# Mutating an antibody Fv against a DUF1450 protein

The target is a small, acidic DUF1450 domain-containing protein from Bacillota. The site combines an exposed strand with neighboring helices, offering backbone hydrogen bonds, hydrophobic surface and charged side chains.

Target sequence: MAEIKFCEQNFSEGAEEVIEKLKEDGISFEVESCLSQCGECSMGPFALVDDDLVQGEDADDLYEKIKELI

Starting Fv: VH: EVQLVESGGGLVQPGGSLRLSCAASGFTFSKYAMNWVRQAPGKGLEWVGEIRDKAHDYTTHYAESVKGRFTISRDDSKNSLYLQMNSLKTEDTAVYYCARFVYYYLGSSDDEALVGPWGQGTTVTVSS VL: DIVMTQTPLSLSVTPGQPASISCKSSQSLVKYSLFKALNWVLQKPGQSPQRLIYENVPDKSGVPDRFSGSGSGTDFTLKISRVEAEDVGVYYCMQTLELPTFGQGTKLEIK

Predicted complex (target, then binder):
């Protein structure tokens, strides 16, 4: 099953907006304060989907990529 | 379009048992935690317990008032949630609702849930 | 257990007037500054409960824009800018940070 994970350190890079959209859709996810992919935090919003890194150019791009995978 | 329908309520004597069912439709049942909430006549809402989804190992938790007497289970192949109630007391008289929770897992045993939708409720009366 | 305390427990309002309901928790419901583990649930007479507000945001399906939520930490407020007859019922706040608990409920009536 598709599992979505966000890093708190990435909220300011646009992940917060993706989280708000997923909440509006009623789609479950997890948040951790630090992920092993923290190096990607400064390069825009990202999430793990079934442990695979998914990066977006911005929040809308990441959201659409997540929606395609789940 | 999401629908939850409780059934199995009725009249039962103190010390008896009853099994409630909740039939779910309109969503992928196995991906969501399910909860029971009850309301005694003229009283407020009281959370009874939960069963988490498959990805969270179907873990259950109960309110202290029912722990040891009530058991929550589910059958994902039938989109069904169950509440087995044993050793019933008059204080268990209530309308029982099932509800879907969408969990956002925040770590360290902290969660947040989007609560609902709710079923229509089924009435349990425990009386001599 | 997180204790949820609502005030007032009963409220009688003239149609068109505002209403405000307070909900206080025994500990903060906020995590990562972004998440507020609080729901407002409405139970209209003779009906099952329904979600009204989640994280201070009214449910998009069917909840009028005259409903709003506010607050953070331990203090949360539900407001109705102009009460209508259809708003009668019992309003519950509910925390989900730990094992869920409800406030006592606030009965809203039309005067």
């Amino acid at each position: 099953m598709a599992e979505i994970k966000f890093c708190e350190q990435n909220f300011s890079e646009g992940a917060e907006e993706v989280i708000e959209k997923l909440k509006e859709d009623g789609i479950s996810f997890e948040v951790e304060s630090c992920l092993s992919q923290c190096g990607e935090c400064s390069m825009g919003p990202f999430a793990l989907v079934d442990d695979d890194l998914v990066q977006g150019e911005d929040a809308d791009d990441l959201y659409e990529k997540i929606k395609e995978l789940i | 379009e999401v629908q939850l329908v409780e059934s199995g309520g009725g009249l039962v004597q103190p010390g008896g048992s009853l099994r409630l069912s909740c039939a779910a439709s309109g969503f992928t049942f196995s991906k969501y935690a399910m909860n029971w909430v009850r309301q005694a006549p003229g009283k407020g809402l009281e959370w009874v317990g939960e069963i988490r989804d498959k990805a969270h190992d179907y873990t259950t938790h109960y309110a202290e008032s029912v722990k040891g007497r009530f058991t929550i289970s589910r059958d994902d192949s039938k989109n069904s949630l169950y509440l087995q109630m044993n050793s019933l007391k008059t204080e268990d008289t209530a309308v029982y609702y099932c509800a879907r929770f969408v969990y956002y897992y925040l770590g360290s045993s902290d969660d947040e849930a989007l609560v609902g939708p709710w079923g229509q409720g089924t009435t349990v009366t425990v009386s001599s | 257990d997180i204790v949820m305390t609502q005030t007032p427990l009963s409220l009688s309002v003239t149609p068109g007037q505002p209403a405000s309901i307070s909900c206080k928790s025994s500990q903060s419901l906020v995590k990562y500054s972004l998440f507020k583990a609080l729901n407002w649930v409405l139970q209209k007479p003779g009906q099952s409960p329904q979600r009204l507000i989640y994280e201070n945001v009214p449910d998009k399906s069917g909840v009028p824009d005259r409903f709003s939520g506010s607050g953070s930490g331990t203090d949360f407020t539900l407001k109705i800018s102009r009460v209508e007859a259809e708003d009668v019922g019992v309003y519950y706040c509910m925390q989900t940070l730990e094992l869920p608990t409800f406030g006592q409920g606030t009965k809203l009536e039309i005067k």

All structures and effects on binding described here come from a structure prediction model, not from experiments. Residues are numbered sequentially along each chain, rather than by an antibody convention. Each step mutates the reference, meaning the best design so far, which is initially the starting Fv.

## Step 1: Heavy-chain leucine 114 to serine

Heavy-chain Leu114, in CDR-H3, only grazes target Lys23 and Gly26. With serine here, the predicted effect is negative, and the reference stays. The model cannot place the variant reliably. Since leucine contributes so little contact, its role may be to support the loop.

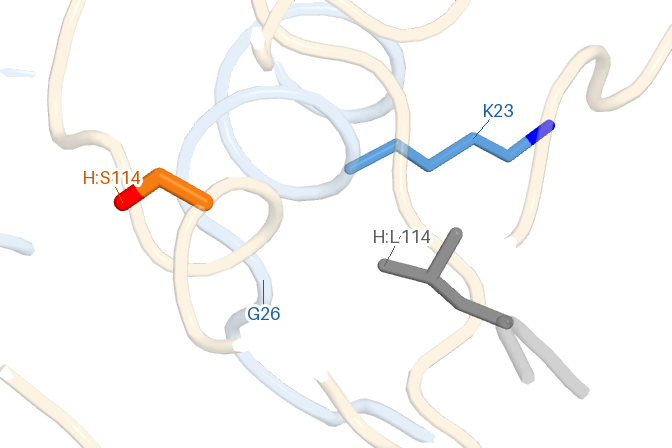
Heavy-chain leucine 114 (gray) to serine (orange), overlaid on the reference pose, with target Lys23 and Gly26 (blue). Throughout, dashed lines are the polar contacts of just the one model drawn; the text goes by what most predictions agree on, which may be fewer bonds.

## Step 2: Heavy-chain leucine 106 to isoleucine, light-chain tyrosine 32 to glycine

Heavy-chain Leu106 in CDR-H3 and light-chain Tyr32 in CDR-L1 both rest on target Val31, and the tyrosine also meets target Glu8. The double mutant is much less likely to bind, by the model, and is dropped. No dependable pose emerges. Glycine removes a ring and isoleucine branches closer to the backbone, so either could disturb the packing.

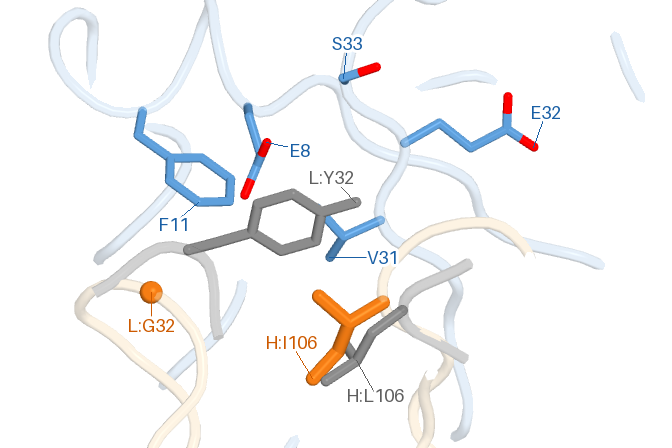
Light-chain tyrosine 32 to glycine and heavy-chain leucine 106 to isoleucine, near target Glu8 and Val31.

## Step 3: Light-chain leucine 34 to alanine

Light-chain Leu34, in CDR-L1, lies against the target's helical residues Phe11, Glu16 and Ile19. Alanine leaves predicted binding about the same, so leucine is retained. The smaller side chain still reaches Phe11 and Glu16, suggesting that the contact with Ile19 is dispensable here.

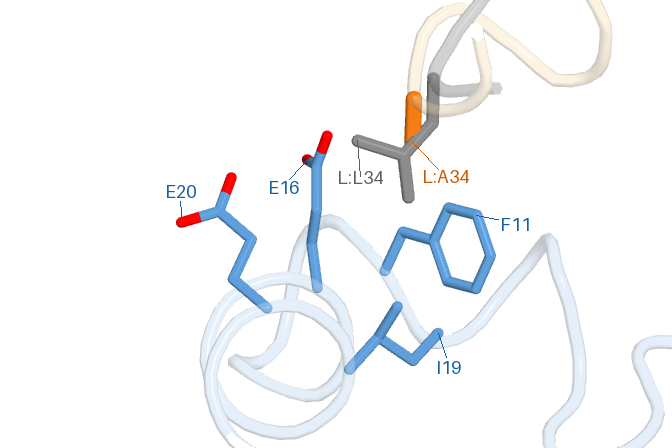
Light-chain leucine 34 to alanine, with target Phe11, Glu16 and Ile19.

## Step 4: Heavy-chain tyrosine 105 to arginine

In CDR-H3, heavy-chain Tyr105 forms backbone-to-backbone hydrogen bonds with target Phe29 and Val31 while leaning on target Glu30. Arginine has a negative predicted effect and is not kept. Its binding geometry is uncertain. A positive charge might seem suited to Glu30, but the ring's flat packing surface may matter more.

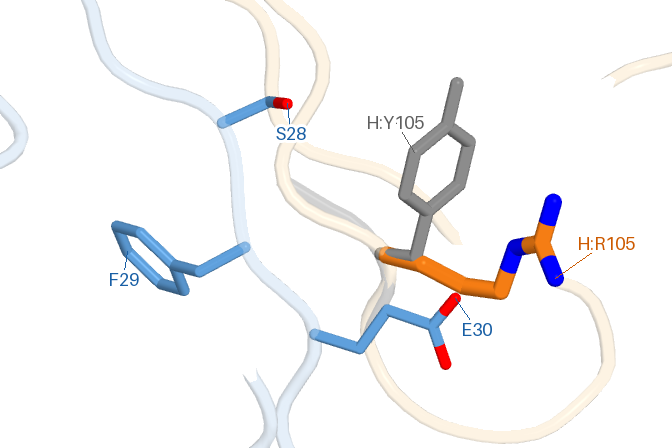
Heavy-chain tyrosine 105 to arginine, beside target Ser28, Phe29 and Glu30.

## Step 5: Heavy-chain leucine 114 to phenylalanine, light-chain tyrosine 54 to leucine

Heavy-chain Leu114 brushes target Lys23 and Gly26, while light-chain Tyr54, a framework residue, packs against that same lysine. The predicted effect is strongly negative, leaving the reference unchanged. The model finds no convincing arrangement for the complex. Crowding by phenylalanine and loss of the tyrosine ring are both plausible causes.

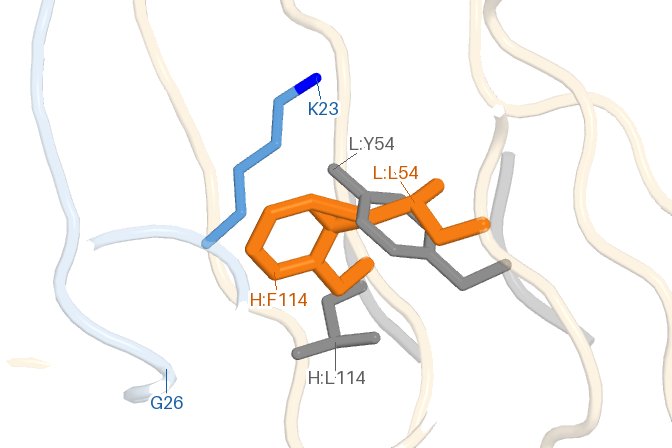
Heavy-chain leucine 114 to phenylalanine and light-chain tyrosine 54 to leucine, near target Lys23 and Gly26.

## Step 6: Heavy-chain glutamate 112 to serine

Heavy-chain Glu112, in CDR-H3, forms a salt bridge with target Lys23. The serine variant is more likely to bind, by the model, and becomes the reference.

Serine makes no lasting target contact, so the contacts alone do not explain the gain. Light-chain Glu55 already pairs with target Lys23, which may make the lost bridge redundant. Shedding a negative charge may also ease the approach to an acidic target.

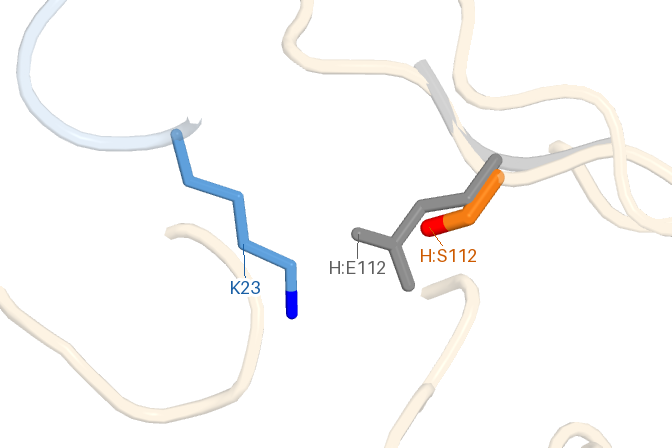
Heavy-chain glutamate 112 to serine, with target Lys23.

## Step 7: Heavy-chain tyrosine 105 to valine, light-chain leucine 34 to methionine

Heavy-chain Tyr105 pairs with the target strand and covers its Glu30; light-chain Leu34 meets target Phe11, Glu16 and Ile19. Together the mutations have a large negative predicted effect, and neither is carried forward.

Both new residues preserve those contacts, although heavy-chain Val102 loses touch with target Gly26. Valine may cover the strand less fully than a ring, but this step cannot separate the mutations.

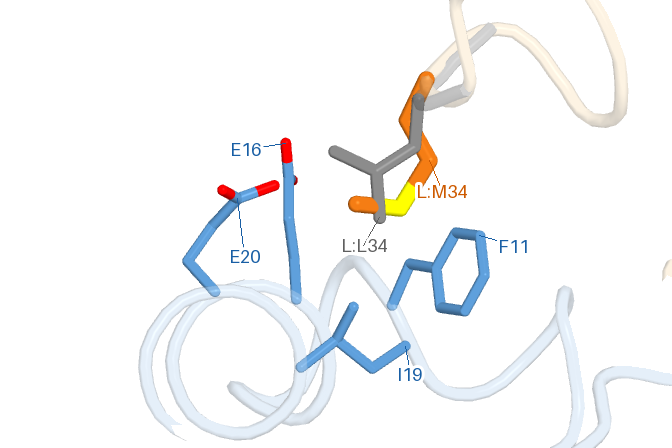
Light-chain leucine 34 to methionine, with target Phe11, Glu16 and Ile19.

## Step 8: Heavy-chain tyrosine 104 to phenylalanine

Heavy-chain Tyr104, in CDR-H3, sits against target Lys23, Ser28 and Phe29. The predicted effect of removing its hydroxyl is positive, and phenylalanine joins heavy-chain Ser112 in the reference.

The ring keeps the same partners, while heavy-chain Val102 leaves target Ser28. A plain ring may better suit the nonpolar surface formed by target Phe29 and the hydrocarbon stem of Lys23, where burying a hydroxyl could be costly.

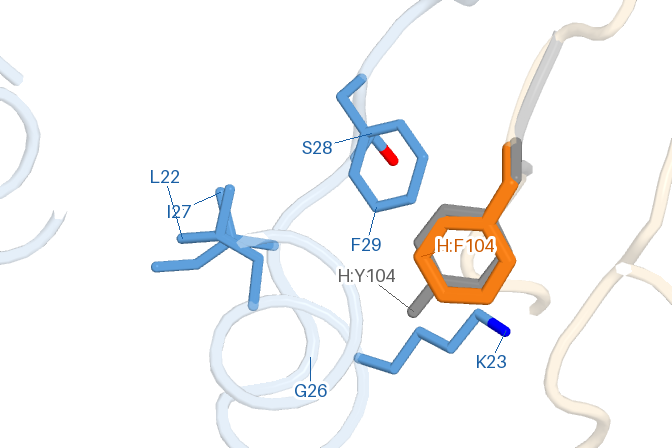
Heavy-chain tyrosine 104 to phenylalanine, among target Lys23, Ser28 and Phe29.

## Step 9: Light-chain phenylalanine 35 to tryptophan

Light-chain Phe35, in CDR-L1, nestles between helix and strand against target Phe11, Ile19, Lys23, Phe29 and Val31. By the model, tryptophan makes binding far less likely, so phenylalanine stays.

Tryptophan reaches the same residues, and heavy-chain Val102 regains target Ser28. However, light-chain Leu34 loses target Ile19, and heavy-chain Tyr32 loses a hydrogen bond to the backbone of target Gly26. The larger ring probably pushes the surrounding interface out of position.

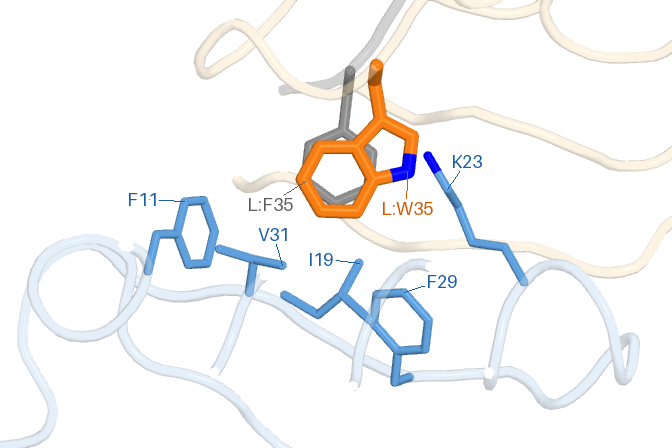
Light-chain phenylalanine 35 to tryptophan, among target Phe11, Ile19, Lys23, Phe29 and Val31.

## Step 10: Heavy-chain aspartate 111 to serine, heavy-chain leucine 114 to isoleucine

Within CDR-H3, heavy-chain Asp111 has no persistent target contact, and heavy-chain Leu114 just skims target Lys23. The pair has a positive predicted effect, and both mutations enter the reference.

The new side chains are equally peripheral. Elsewhere, heavy-chain Phe104 leaves target Ser28, and light-chain Glu55 no longer sits near the like charge of target Glu20. Reduced repulsion or a better-supported loop could account for the gain, but neither mutation can be credited alone.

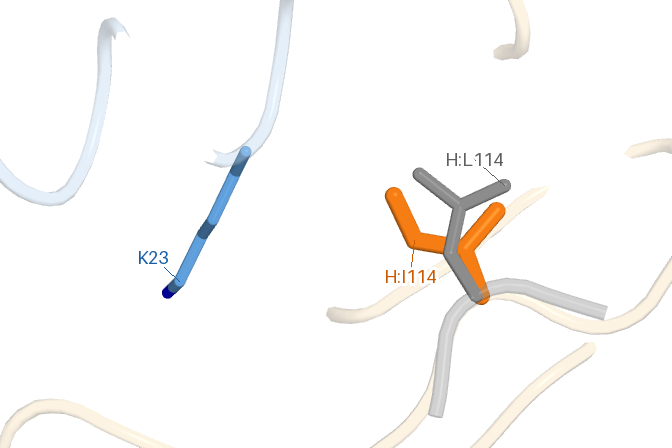
Heavy-chain leucine 114 to isoleucine, beside target Lys23.

## Step 11: Heavy-chain phenylalanine 104 to tyrosine

Heavy-chain Phe104 now contacts target Lys23 and Phe29. When its hydroxyl is restored, the predicted effect is negative, and the reference keeps phenylalanine.

The tyrosine and heavy-chain Val102 both reach target Ser28, and heavy-chain Gly107 adds a backbone hydrogen bond to target Val31. Yet light-chain Glu55 again approaches target Glu20. That repulsion, or the cost of burying the hydroxyl, may outweigh the added contacts.

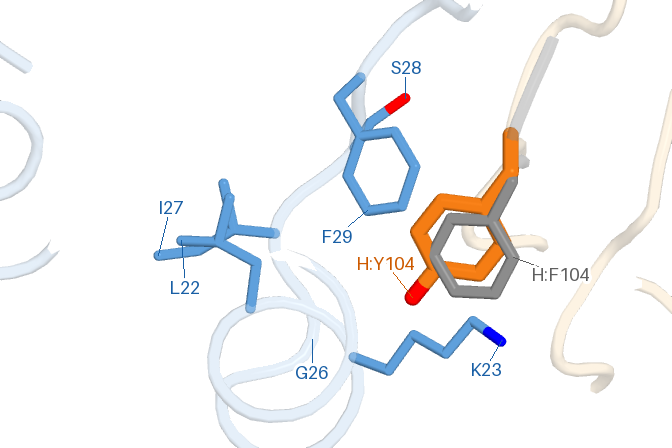
Heavy-chain phenylalanine 104 to tyrosine, among target Lys23, Ser28 and Phe29.

## Step 12: Light-chain leucine 34 to methionine

Light-chain Leu34 still rests on target Phe11, Glu16 and Ile19. Methionine alone is roughly neutral in the prediction and is not adopted. It holds those contacts and extends to target Glu20. This tolerance points to heavy-chain Val105 as the likelier problem in step 7, although the reference has changed since then.

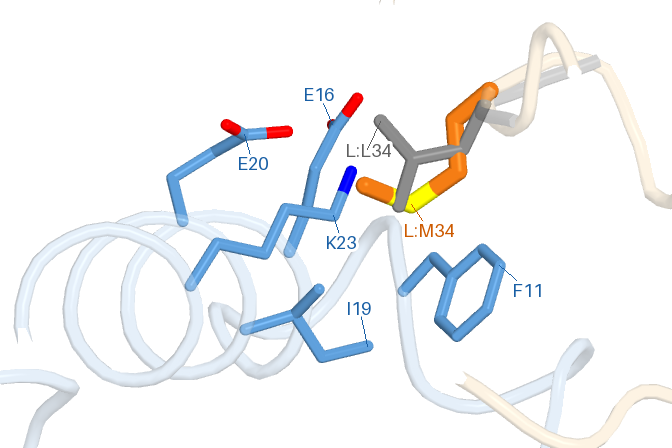
Light-chain leucine 34 to methionine, with target Phe11, Glu16, Ile19 and Glu20.

## Step 13: Light-chain phenylalanine 35 to lysine

Light-chain Phe35 covers target Phe11, Ile19, Lys23, Phe29 and Val31. The lysine variant is much less likely to bind, by the model, and is set aside. It yields no trustworthy pose. Despite the target's overall acidity, this patch is largely hydrophobic, and a positive charge buried beside its Lys23 is probably costly.

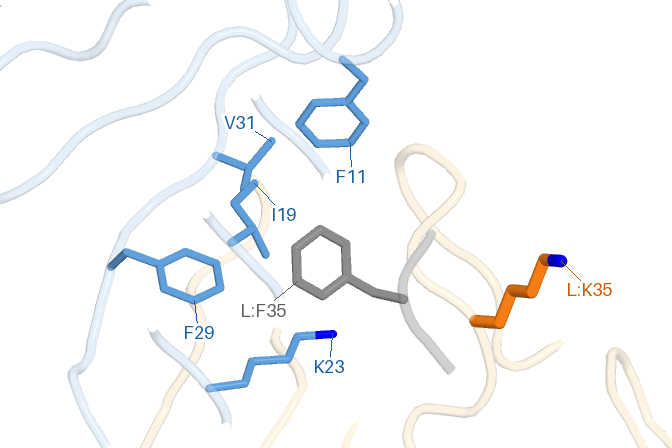
Light-chain phenylalanine 35 to lysine, among target Phe11, Ile19, Lys23, Phe29 and Val31.

## Step 14: Light-chain tyrosine 32 to alanine

In this reference, light-chain Tyr32 spans target Glu8, Val31 and Ser33. Alanine's predicted effect is strongly negative, so tyrosine remains.

Only the Glu8 contact survives. Heavy-chain Phe104 gains target Ser28 and heavy-chain Gly107 bonds to the backbone of target Val31, but these apparently cannot replace the ring's reach across the end of the strand.

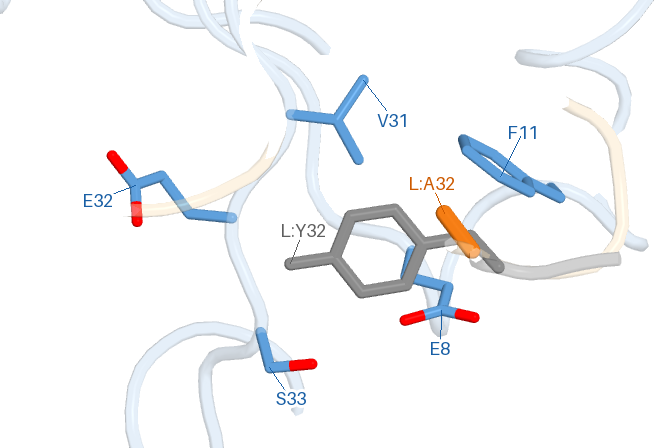
Light-chain tyrosine 32 to alanine, with target Glu8, Val31 and Ser33.

## Step 15: Heavy-chain leucine 106 to glutamine

Heavy-chain Leu106 makes a hydrophobic contact with target Val31. With glutamine, the model finds binding far less likely, and the reference stands. The polar side chain hardly reaches Val31, although heavy-chain Gly107 gains a backbone hydrogen bond to it. As in step 14, nonpolar cover over this valine seems to matter more than the extra bond.

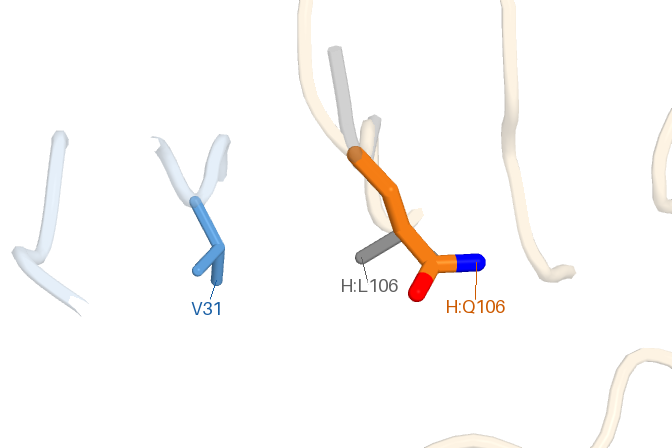
Heavy-chain leucine 106 to glutamine, beside target Val31.

## Step 16: Heavy-chain tyrosine 105 to histidine, light-chain tyrosine 54 to histidine

Heavy-chain Tyr105 runs along target Phe29, Glu30 and Val31, while light-chain Tyr54 now lightly touches target Lys23 and Glu24. The predicted effect is negative, and both tyrosines stay.

Heavy-chain His105 retains the strand contacts, but light-chain His54 makes no stable contact. Heavy-chain Val102 and Phe104 gain target Ser28, while hydrogen bonds disappear from heavy-chain Tyr32 to target Gly26 and from heavy-chain His56 to target Glu30. Those losses may explain the result, with either mutation potentially responsible.

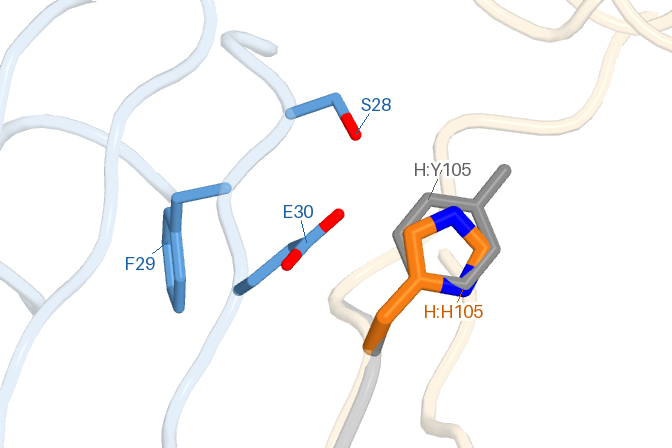
Heavy-chain tyrosine 105 to histidine, beside target Ser28, Phe29 and Glu30.

## Step 17: Heavy-chain tyrosine 103 to glutamine

Heavy-chain Tyr103, in CDR-H3, hydrogen-bonds through its backbone to target Ser28. The glutamine variant is about as likely to bind, by the model, and does not replace the reference.

The bond persists, presumably because it needs no particular side chain. Heavy-chain Phe104 gains target Ser28 and heavy-chain Gly107 bonds to target Val31, without evident benefit.

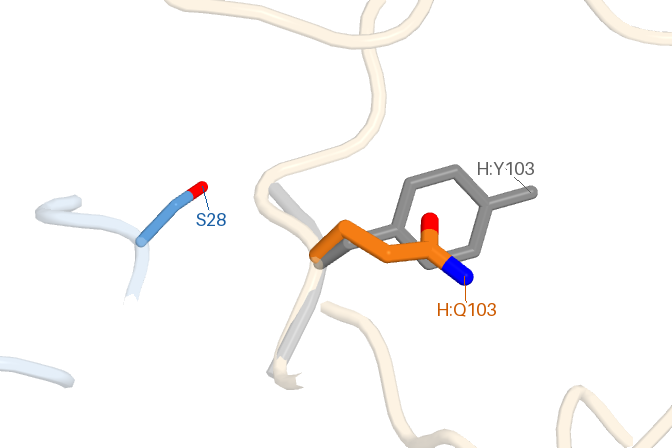
Heavy-chain tyrosine 103 to glutamine, with target Ser28.

## The final reference

The best design comes from step 10. It carries heavy-chain tyrosine 104 to phenylalanine, aspartate 111 to serine, glutamate 112 to serine and leucine 114 to isoleucine. By the model, it is far more likely to bind than the starting Fv, and its interface is confidently predicted.

Final Fv: VH: EVQLVESGGGLVQPGGSLRLSCAASGFTFSKYAMNWVRQAPGKGLEWVGEIRDKAHDYTTHYAESVKGRFTISRDDSKNSLYLQMNSLKTEDTAVYYCARFVYFYLGSSDSSAIVGPWGQGTTVTVSS VL: DIVMTQTPLSLSVTPGQPASISCKSSQSLVKYSLFKALNWVLQKPGQSPQRLIYENVPDKSGVPDRFSGSGSGTDFTLKISRVEAEDVGVYYCMQTLELPTFGQGTKLEIK

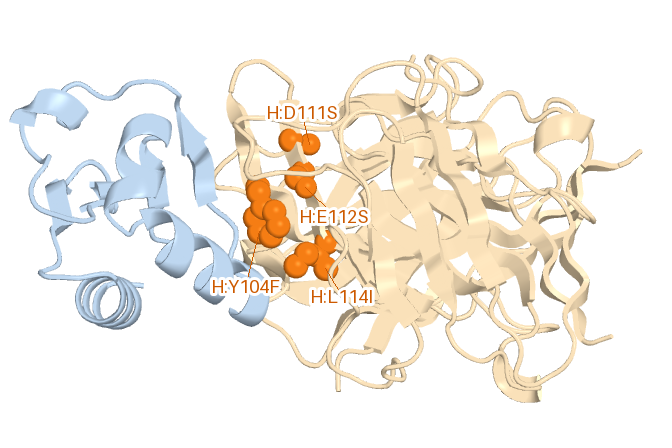
The final complex, with the target pale blue, the Fv pale orange and side chains that differ from the start as orange spheres.

## What this target wants from a binder

The predictions favor a CDR-H3 that pairs with the target strand, flanked by closely fitted hydrophobic side chains. Heavy-chain Tyr105 supplies backbone bonds to target Phe29 and Val31, and every variant replacing it fares worse. Heavy-chain position 104 prefers phenylalanine to tyrosine. Heavy-chain Leu106 and light-chain Tyr32 provide aliphatic and aromatic cover for target Val31, while light-chain Phe35 fills the patch between helix and strand.

Around this core, light-chain Glu55 and Lys60 form salt bridges with target Lys23 and Glu24, respectively, and heavy-chain Tyr32 and His56 add hydrogen bonds. The model favors neutral serine at heavy-chain position 112, along with the combination of heavy-chain Ser111 and Ile114. Light-chain position 34 and heavy-chain position 103 tolerate the single mutations tried.

The predictions argue against enlarging or charging light-chain Phe35, shrinking light-chain Tyr32, or making heavy-chain positions 106 and 114 polar. They appear to reward a well-fitted core and less surplus negative charge more than additional contacts.